# Editing a minibinder against a *Methylocaldum marinum* decarboxylase

The starting design was an 88-residue helical minibinder that had no dependable predicted position on its target, the Orn/Lys/Arg decarboxylase major region from *Methylocaldum marinum*. The target sequence may represent a single domain.

Target sequence: MEDRKRTTEARILSHFPEVRTKVLASPEFAAWLSSLTALDVDGETLYLRGGDMLRDKDQVIFEWARQHGLLTDAAISRAMKAEDE

Starting binder: MSEAERRRLERKIDKFFNAIIELIKRKYPNVDVEDLLRDVEKIQRIARRRPSLKLVKEFAEPIAKKARRMGLDLDEELERLLEELKRQ

Predicted complex (target, then binder):
């Protein structure tokens, strides 16, 4: 059994399943995601973001949620604290 | 792969992406192509760090797709550049 190591964004999002659901249901998010340059790297779709960074789907969901007020810095801090405990 | 072979591959990859940049500028001098050029340059840097002819071929398609979304057509020229890269 091999577990893929989850990104920090994926771990934070697991505390907010309603936020993930809301972003994925958004036609605006779908349109934005379709506008991103996507690369196939070793069978994984990664999205070209600021700088020369490749981001997975959870990272771009997280980015969208923060930019659109669906996930606040306070909520993120609480989730990060809970993960440490 | 030897260091000399790796450097030759890196140069081939850089020449390929530089040719794409110049193609876009030459074919569409009156179109605002800066967003497309920035993506090509980002992809070039990624490809330089992981030099592989297989990945370079896979990275050409996203460039063609982005160009098509902007109403541009690079398909034929990109195929020619890929054929030249394969022959080297």

Binding was never measured; every structure and effect described here came from prediction. Each mutant was made from, and compared with, the parent sequence, meaning the best binder up to that point.

## Mutant 1: R50N+E58Q+P62R

The edits replaced the binder's Arg50, in a loop, and Glu58 and Pro62, in helix 3. With the starting pose uncertain, none had identifiable partners.

The modelled interface deteriorated, and the starting design was kept. This mutant also lacked a reliable pose, so contacts could not explain the difference.

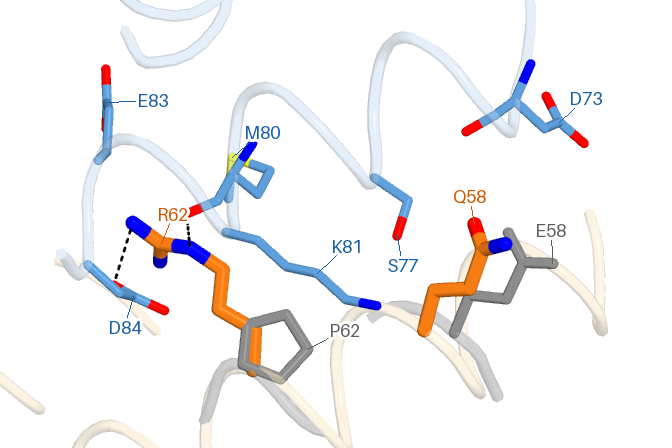
P62R and E58Q, with the old binder laid onto the new pose near target Asp73, Ser77, Met80, Lys81, Glu83 and Asp84, showing old side chains in gray, new ones in orange and target residues in blue. Dashes in these pictures mark polar contacts in a single prediction; only those that persist from model to model count as bonds in the text.

## Mutant 2: K42G

This edit removed the long, positively charged side chain of binder Lys42, in helix 2, which likewise had no assignable contacts.

The modelled interface improved greatly, and K42G entered the parent sequence. The binder now had a defined position, with Gly42 grazing target Gly51 and Asp52. Glycine usually costs helix stability, but here the absence of a side chain probably let the helix approach the target closely.

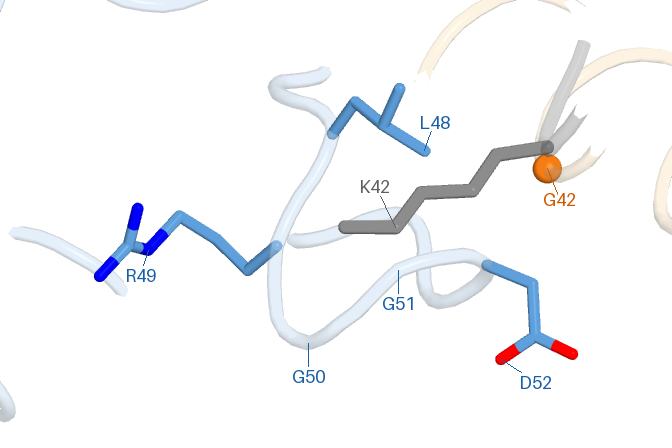
K42G beside target Leu48, Arg49, Gly50, Gly51 and Asp52.

## Mutant 3: K66R

Binder Lys66, in helix 3, lay in light contact with target Thr37. Arginine kept the charge while offering more hydrogen-bond donors.

The modelled interface deteriorated, so the edit was dropped. Arg66 still only brushed Thr37, while binder Leu55 and Phe59 stopped packing against target Val41. The helix may have shifted, giving up nonpolar contact without gaining a bond.

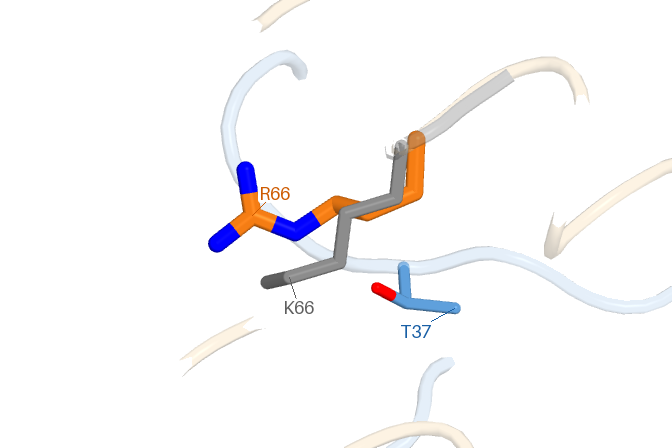
K66R next to target Thr37.

## Mutant 4: F59E+P62A+K66R

All three edits fell in helix 3. Binder Phe59 had packed against target Leu39 and Val41, Pro62 had rested on target Ala38 and Leu39, and Lys66 had grazed target Thr37.

A large deterioration of the modelled interface followed, and the parent sequence stayed. The binder could no longer be placed reliably. Changing two residues that covered the target strand may have removed too much support at once, though no single edit could be blamed.

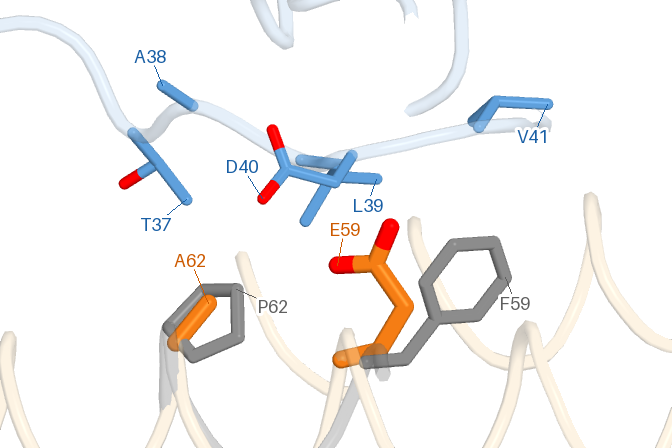
F59E and P62A, overlaid on the parent's pose beside target Thr37 through Val41.

## Mutant 5: I43L+E58L+P62A

Binder Ile43, in helix 2, had packed on target Leu39. In helix 3, Glu58 had skirted target Asp40, Val41 and Asp42, while Pro62 sat against target Ala38 and Leu39.

The modelled interface improved, and all three edits were carried forward. Leu43 packed on target Leu48, Leu58 lightly touched target Leu39 through Val41, and Ala62 lightly touched target Thr37 through Leu39. Binder Leu55 and Phe59 lost their packing on target Val41. Removing a negative charge near two aspartates and a proline from a helix could both have helped, but their contributions were not separated.

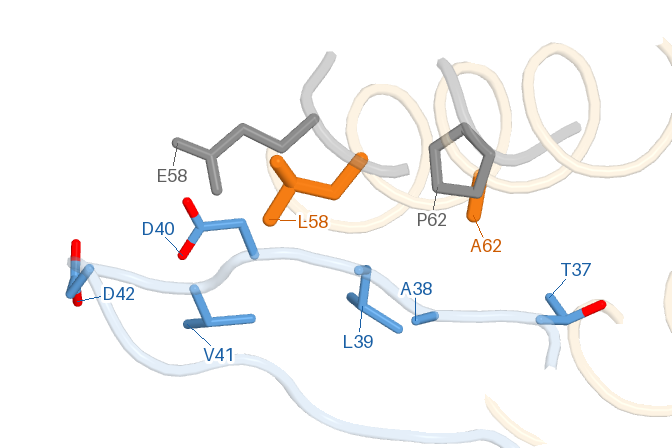
P62A and E58L along target Thr37 through Asp42.

## Mutant 6: L58T+A62I

Binder Leu58 and Ala62 had made only glancing contacts along target Thr37 through Val41. Both became β-branched residues, which generally suit helices less well.

The modelled interface deteriorated sharply, and neither edit was kept. Thr58 had no consistent partner. Ile62 and binder Leu43 packed on target Leu39, and binder Lys66 gained a hydrogen bond to target Thr37. Those gains did not account for the result; a lost contact at 58 or a strained helix might have outweighed them.

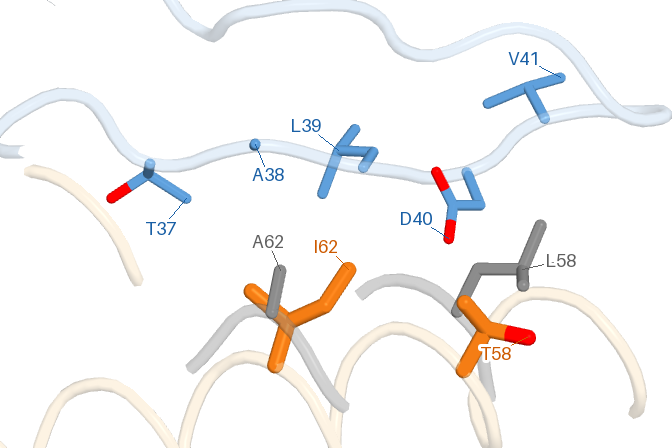
A62I and L58T facing target Thr37 through Val41.

## Mutant 7: D32N

Binder Asp32, in a loop, had no persistent contact with the target. The edit neutralized its charge with little change in shape.

The modelled interface was essentially unchanged, and the parent sequence was retained. Asn32 also stayed clear of the target, which probably explained why its charge mattered so little.

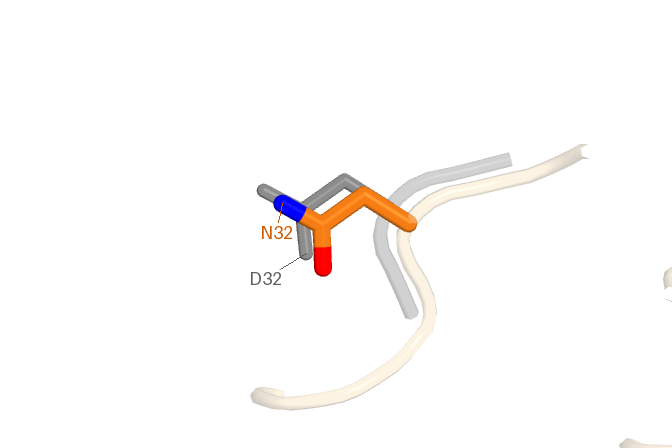
D32N, with no target residue near enough to draw.

## Mutant 8: F59E+K66R

In the parent sequence, binder Phe59 now packed against target Leu39 and Leu54, and Lys66 brushed target Ser35 and Thr37.

The modelled interface improved, and the pair was adopted. Glu59 still packed on Leu39, presumably through its methylene groups, while Arg66 both packed on Thr37 and hydrogen-bonded to it. Elsewhere, binder Ile46 gained packing on target Met53, binder Leu58 settled onto target Val41, and binder Lys54 formed a salt bridge with target Asp42.

Losing the bulky ring may have let the helices reseat. Both edits had appeared in mutant 4, and K66R alone in mutant 3, so their value seemed to depend on the surrounding sequence.

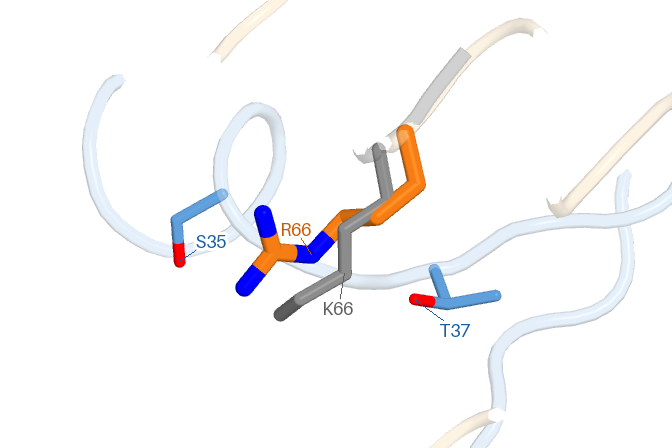
K66R beside target Ser35 and Thr37.

## Mutant 9: L43K+E59D+K65L

Binder Leu43 had packed on target Leu48, and Glu59 on target Leu39. Lys65, in helix 3, had just reached target Asp40.

The modelled interface deteriorated severely, leaving no dependable pose, and the edits were discarded. Plausibly, Lys43 put a charge against a nonpolar patch, Asp59 was too short to pack, or Leu65 gave up a weak electrostatic attraction.

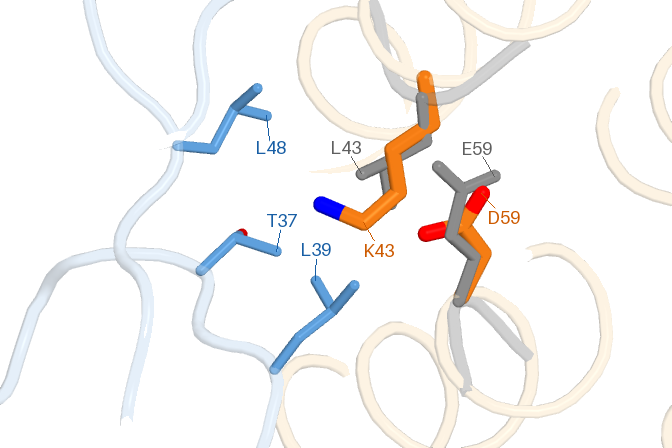
L43K and E59D, overlaid on the parent's pose near target Thr37, Leu39 and Leu48.

## Mutant 10: G42I+L58W

Two binder residues were enlarged: Gly42, which had grazed target Gly51 and Asp52, and Leu58, which had packed on target Val41.

The parent sequence stood, as the modelled interface deteriorated markedly. Ile42 packed on target Leu48 and Asp52, and Trp58 on target Val41 and Asp42. However, binder Arg45 lost its hydrogen bond to the target Gly51 backbone, binder Ile46 left target Met53, and binder Arg69 stopped packing on target Ser35. The added bulk probably propped the surfaces apart.

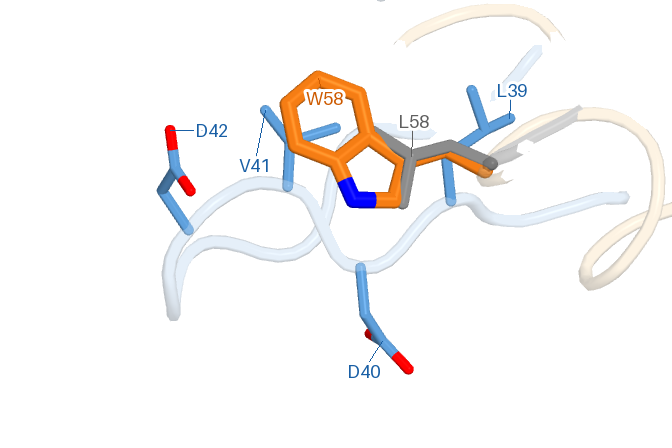
L58W against target Leu39 through Asp42.

## Mutant 11: G42A+R49V

Binder Gly42, close to target Gly51 and Asp52, gained a methyl group. Arg49, also in helix 2, had held target Asp52 through both a salt bridge and a hydrogen bond to its backbone.

The modelled interface deteriorated, and the mutant was set aside. Ala42 packed on target Leu48 and Asp52, but Val49 made no lasting contact, and binder Ile46 lost target Met53. Losing the arginine's bonds was a likely cost, although even alanine at 42 may have nudged the helix outward.

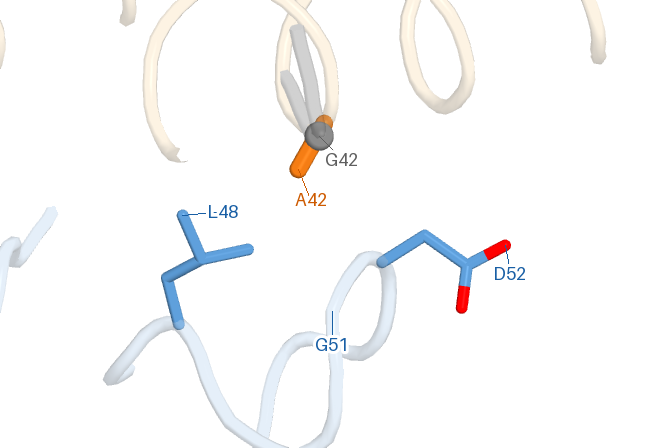
G42A near target Leu48, Gly51 and Asp52.

## Mutant 12: G42P+L58V

The edits again replaced binder Gly42, beside target Gly51 and Asp52, and binder Leu58, which rested on target Val41.

There was a steep deterioration in the modelled interface, and neither edit survived. No reliable pose remained. Proline, lacking a backbone NH, could have distorted helix 2, while valine may have fallen short of the target strand.

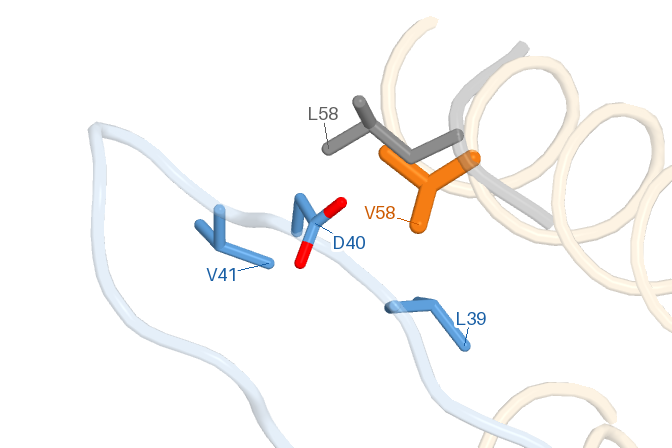
L58V, overlaid on the parent's pose beside target Leu39, Asp40 and Val41.

## Mutant 13: G42R+L55F+R66S

Binder Gly42 had skimmed target Gly51 and Asp52, and Leu55, in helix 3, had skimmed target Leu39. Arg66 had packed on and hydrogen-bonded to target Thr37.

The modelled interface deteriorated greatly, so the parent sequence remained. The binder again had no settled position. Arg42 restored a long cation like the original lysine and may have obstructed the approach, but crowding by Phe55 or the short reach of Ser66 could also have contributed.

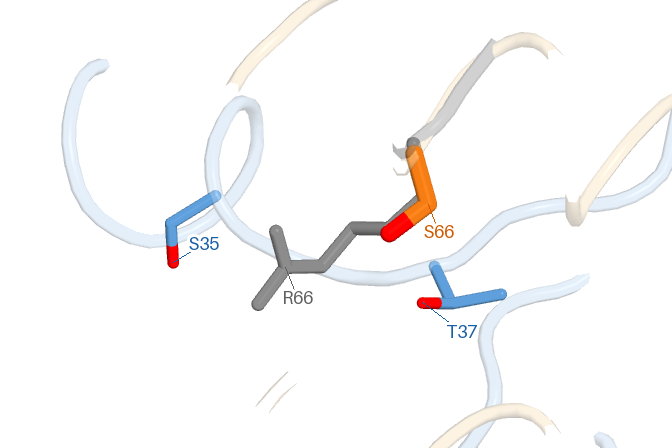
R66S, overlaid on the parent's pose near target Ser35 and Thr37.

## Mutant 14: I46W+K54R

Binder Ile46, in helix 2, had packed across target Asp52, Met53 and Leu54. Binder Lys54, in helix 3, had formed a salt bridge with target Asp42.

The modelled interface deteriorated substantially, and the pair was rejected. Arg54 preserved the salt bridge, whereas Trp46 packed only on target Leu54. This pointed to a poor fit of the large, flat ring, although the edits were not tried separately.

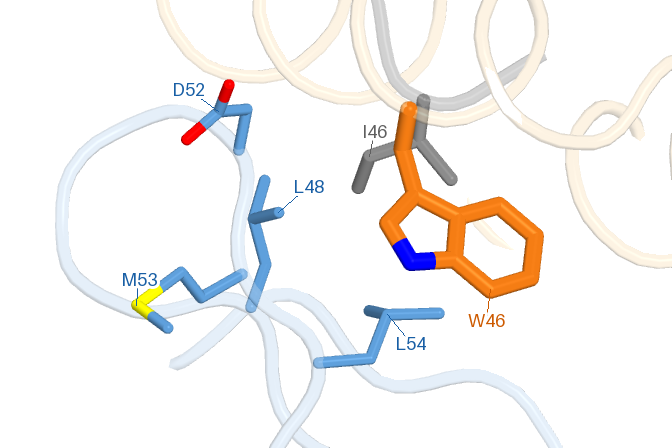
I46W beside target Leu48, Asp52, Met53 and Leu54.

## Mutant 15: I46V+R49K+R69Y

Binder Ile46 had covered target Asp52 through Leu54, and Arg49 had bonded to target Asp52. Arg69, in helix 3, had packed on target Ser35 and hydrogen-bonded to the backbone of target Ser34, Ser35 and Leu36.

The modelled interface deteriorated, and the parent sequence was unchanged. Lys49 kept both bonds to Asp52, but Val46 no longer reached Met53, and Tyr69 retained only the packing on Ser35. Binder Arg66 traded its Thr37 contacts for a hydrogen bond to the Ser35 backbone. Arginine at 69 probably suited the exposed carbonyls at the end of the target helix, which tyrosine could not engage in the same way.

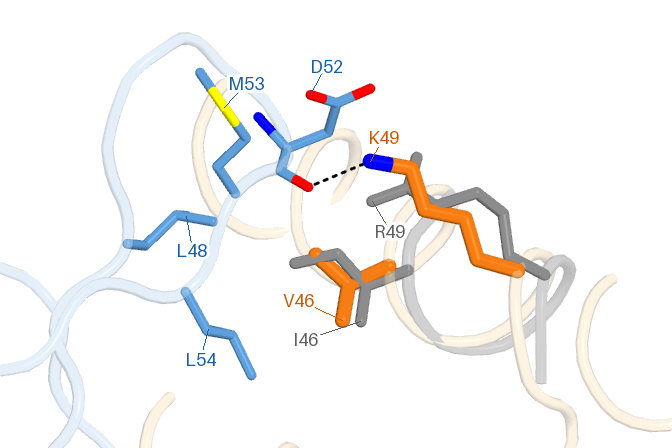
I46V and R49K facing target Leu48, Asp52, Met53 and Leu54.

## Mutant 16: I46T+R69L

Binder Ile46, lying on target Asp52 through Leu54, became smaller and more polar. Binder Arg69, bonded to the backbone of target Ser34 through Leu36, became nonpolar.

The modelled interface deteriorated heavily, and these edits were not kept. Thr46 packed on Asp52 and Leu54 but missed Met53, while Leu69 merely brushed Ser34. The combined loss of packing and hydrogen bonds was the likely cause.

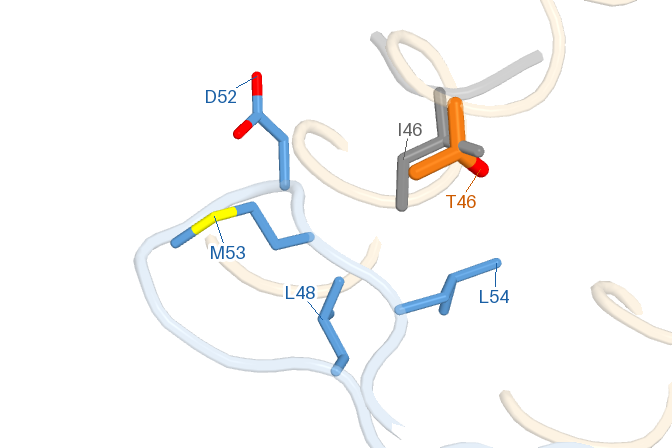
I46T near target Leu48, Asp52, Met53 and Leu54.

## The resulting design

Mutant 8 was the best overall, carrying K42G+I43L+E58L+F59E+P62A+K66R. Its modelled interface was greatly improved over the start and was predicted with confidence.

Final binder: MSEAERRRLERKIDKFFNAIIELIKRKYPNVDVEDLLRDVEGLQRIARRRPSLKLVKLEAEAIAKRARRMGLDLDEELERLLEELKRQ

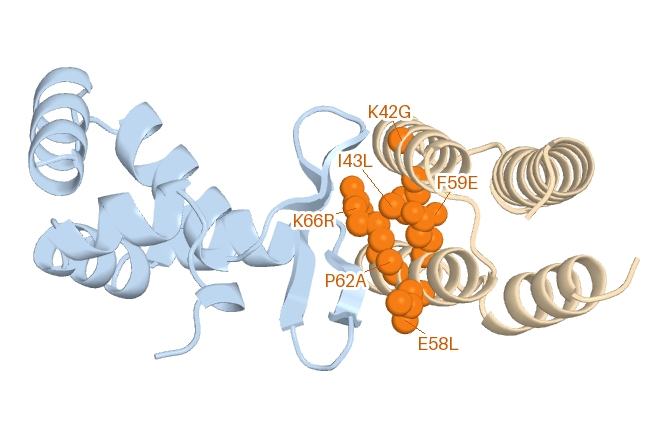
The whole final complex, with the target in pale blue, the binder in pale orange and side chains that differ from the start as orange spheres.

## What the predictions favored for this target

The predictions favored two binder helices covering the target's strands, with polar contacts around a largely nonpolar centre. On helix 2, the clearest preference was for glycine at 42, the only edit that helped by itself. Medium aliphatic side chains suited the nearby positions, with Leu43 on target Leu48 and Ile46 across target Asp52 through Leu54. On helix 3, Leu58 covered target Val41, while small Ala62 and the stem of Glu59 met target Leu39.

Long, positive side chains made most of the polar contacts. Binder Arg45 and Arg49 paired with target Asp52, binder Lys54 with target Asp42, and binder Arg69 with the backbone of target Ser34 through Leu36. Binder Arg66 and Asp39 both hydrogen-bonded to target Thr37. Lysine at 49 and arginine at 54 preserved their local bonds, though in mutants that fared worse overall.

The predictions disfavored bulk or proline at binder position 42, larger or smaller replacements at 46 and 58, charge at 43, and loss of the positive side chains at 49, 66 and 69. Most of these cautions came from combined edits, so they were less certain for any one position.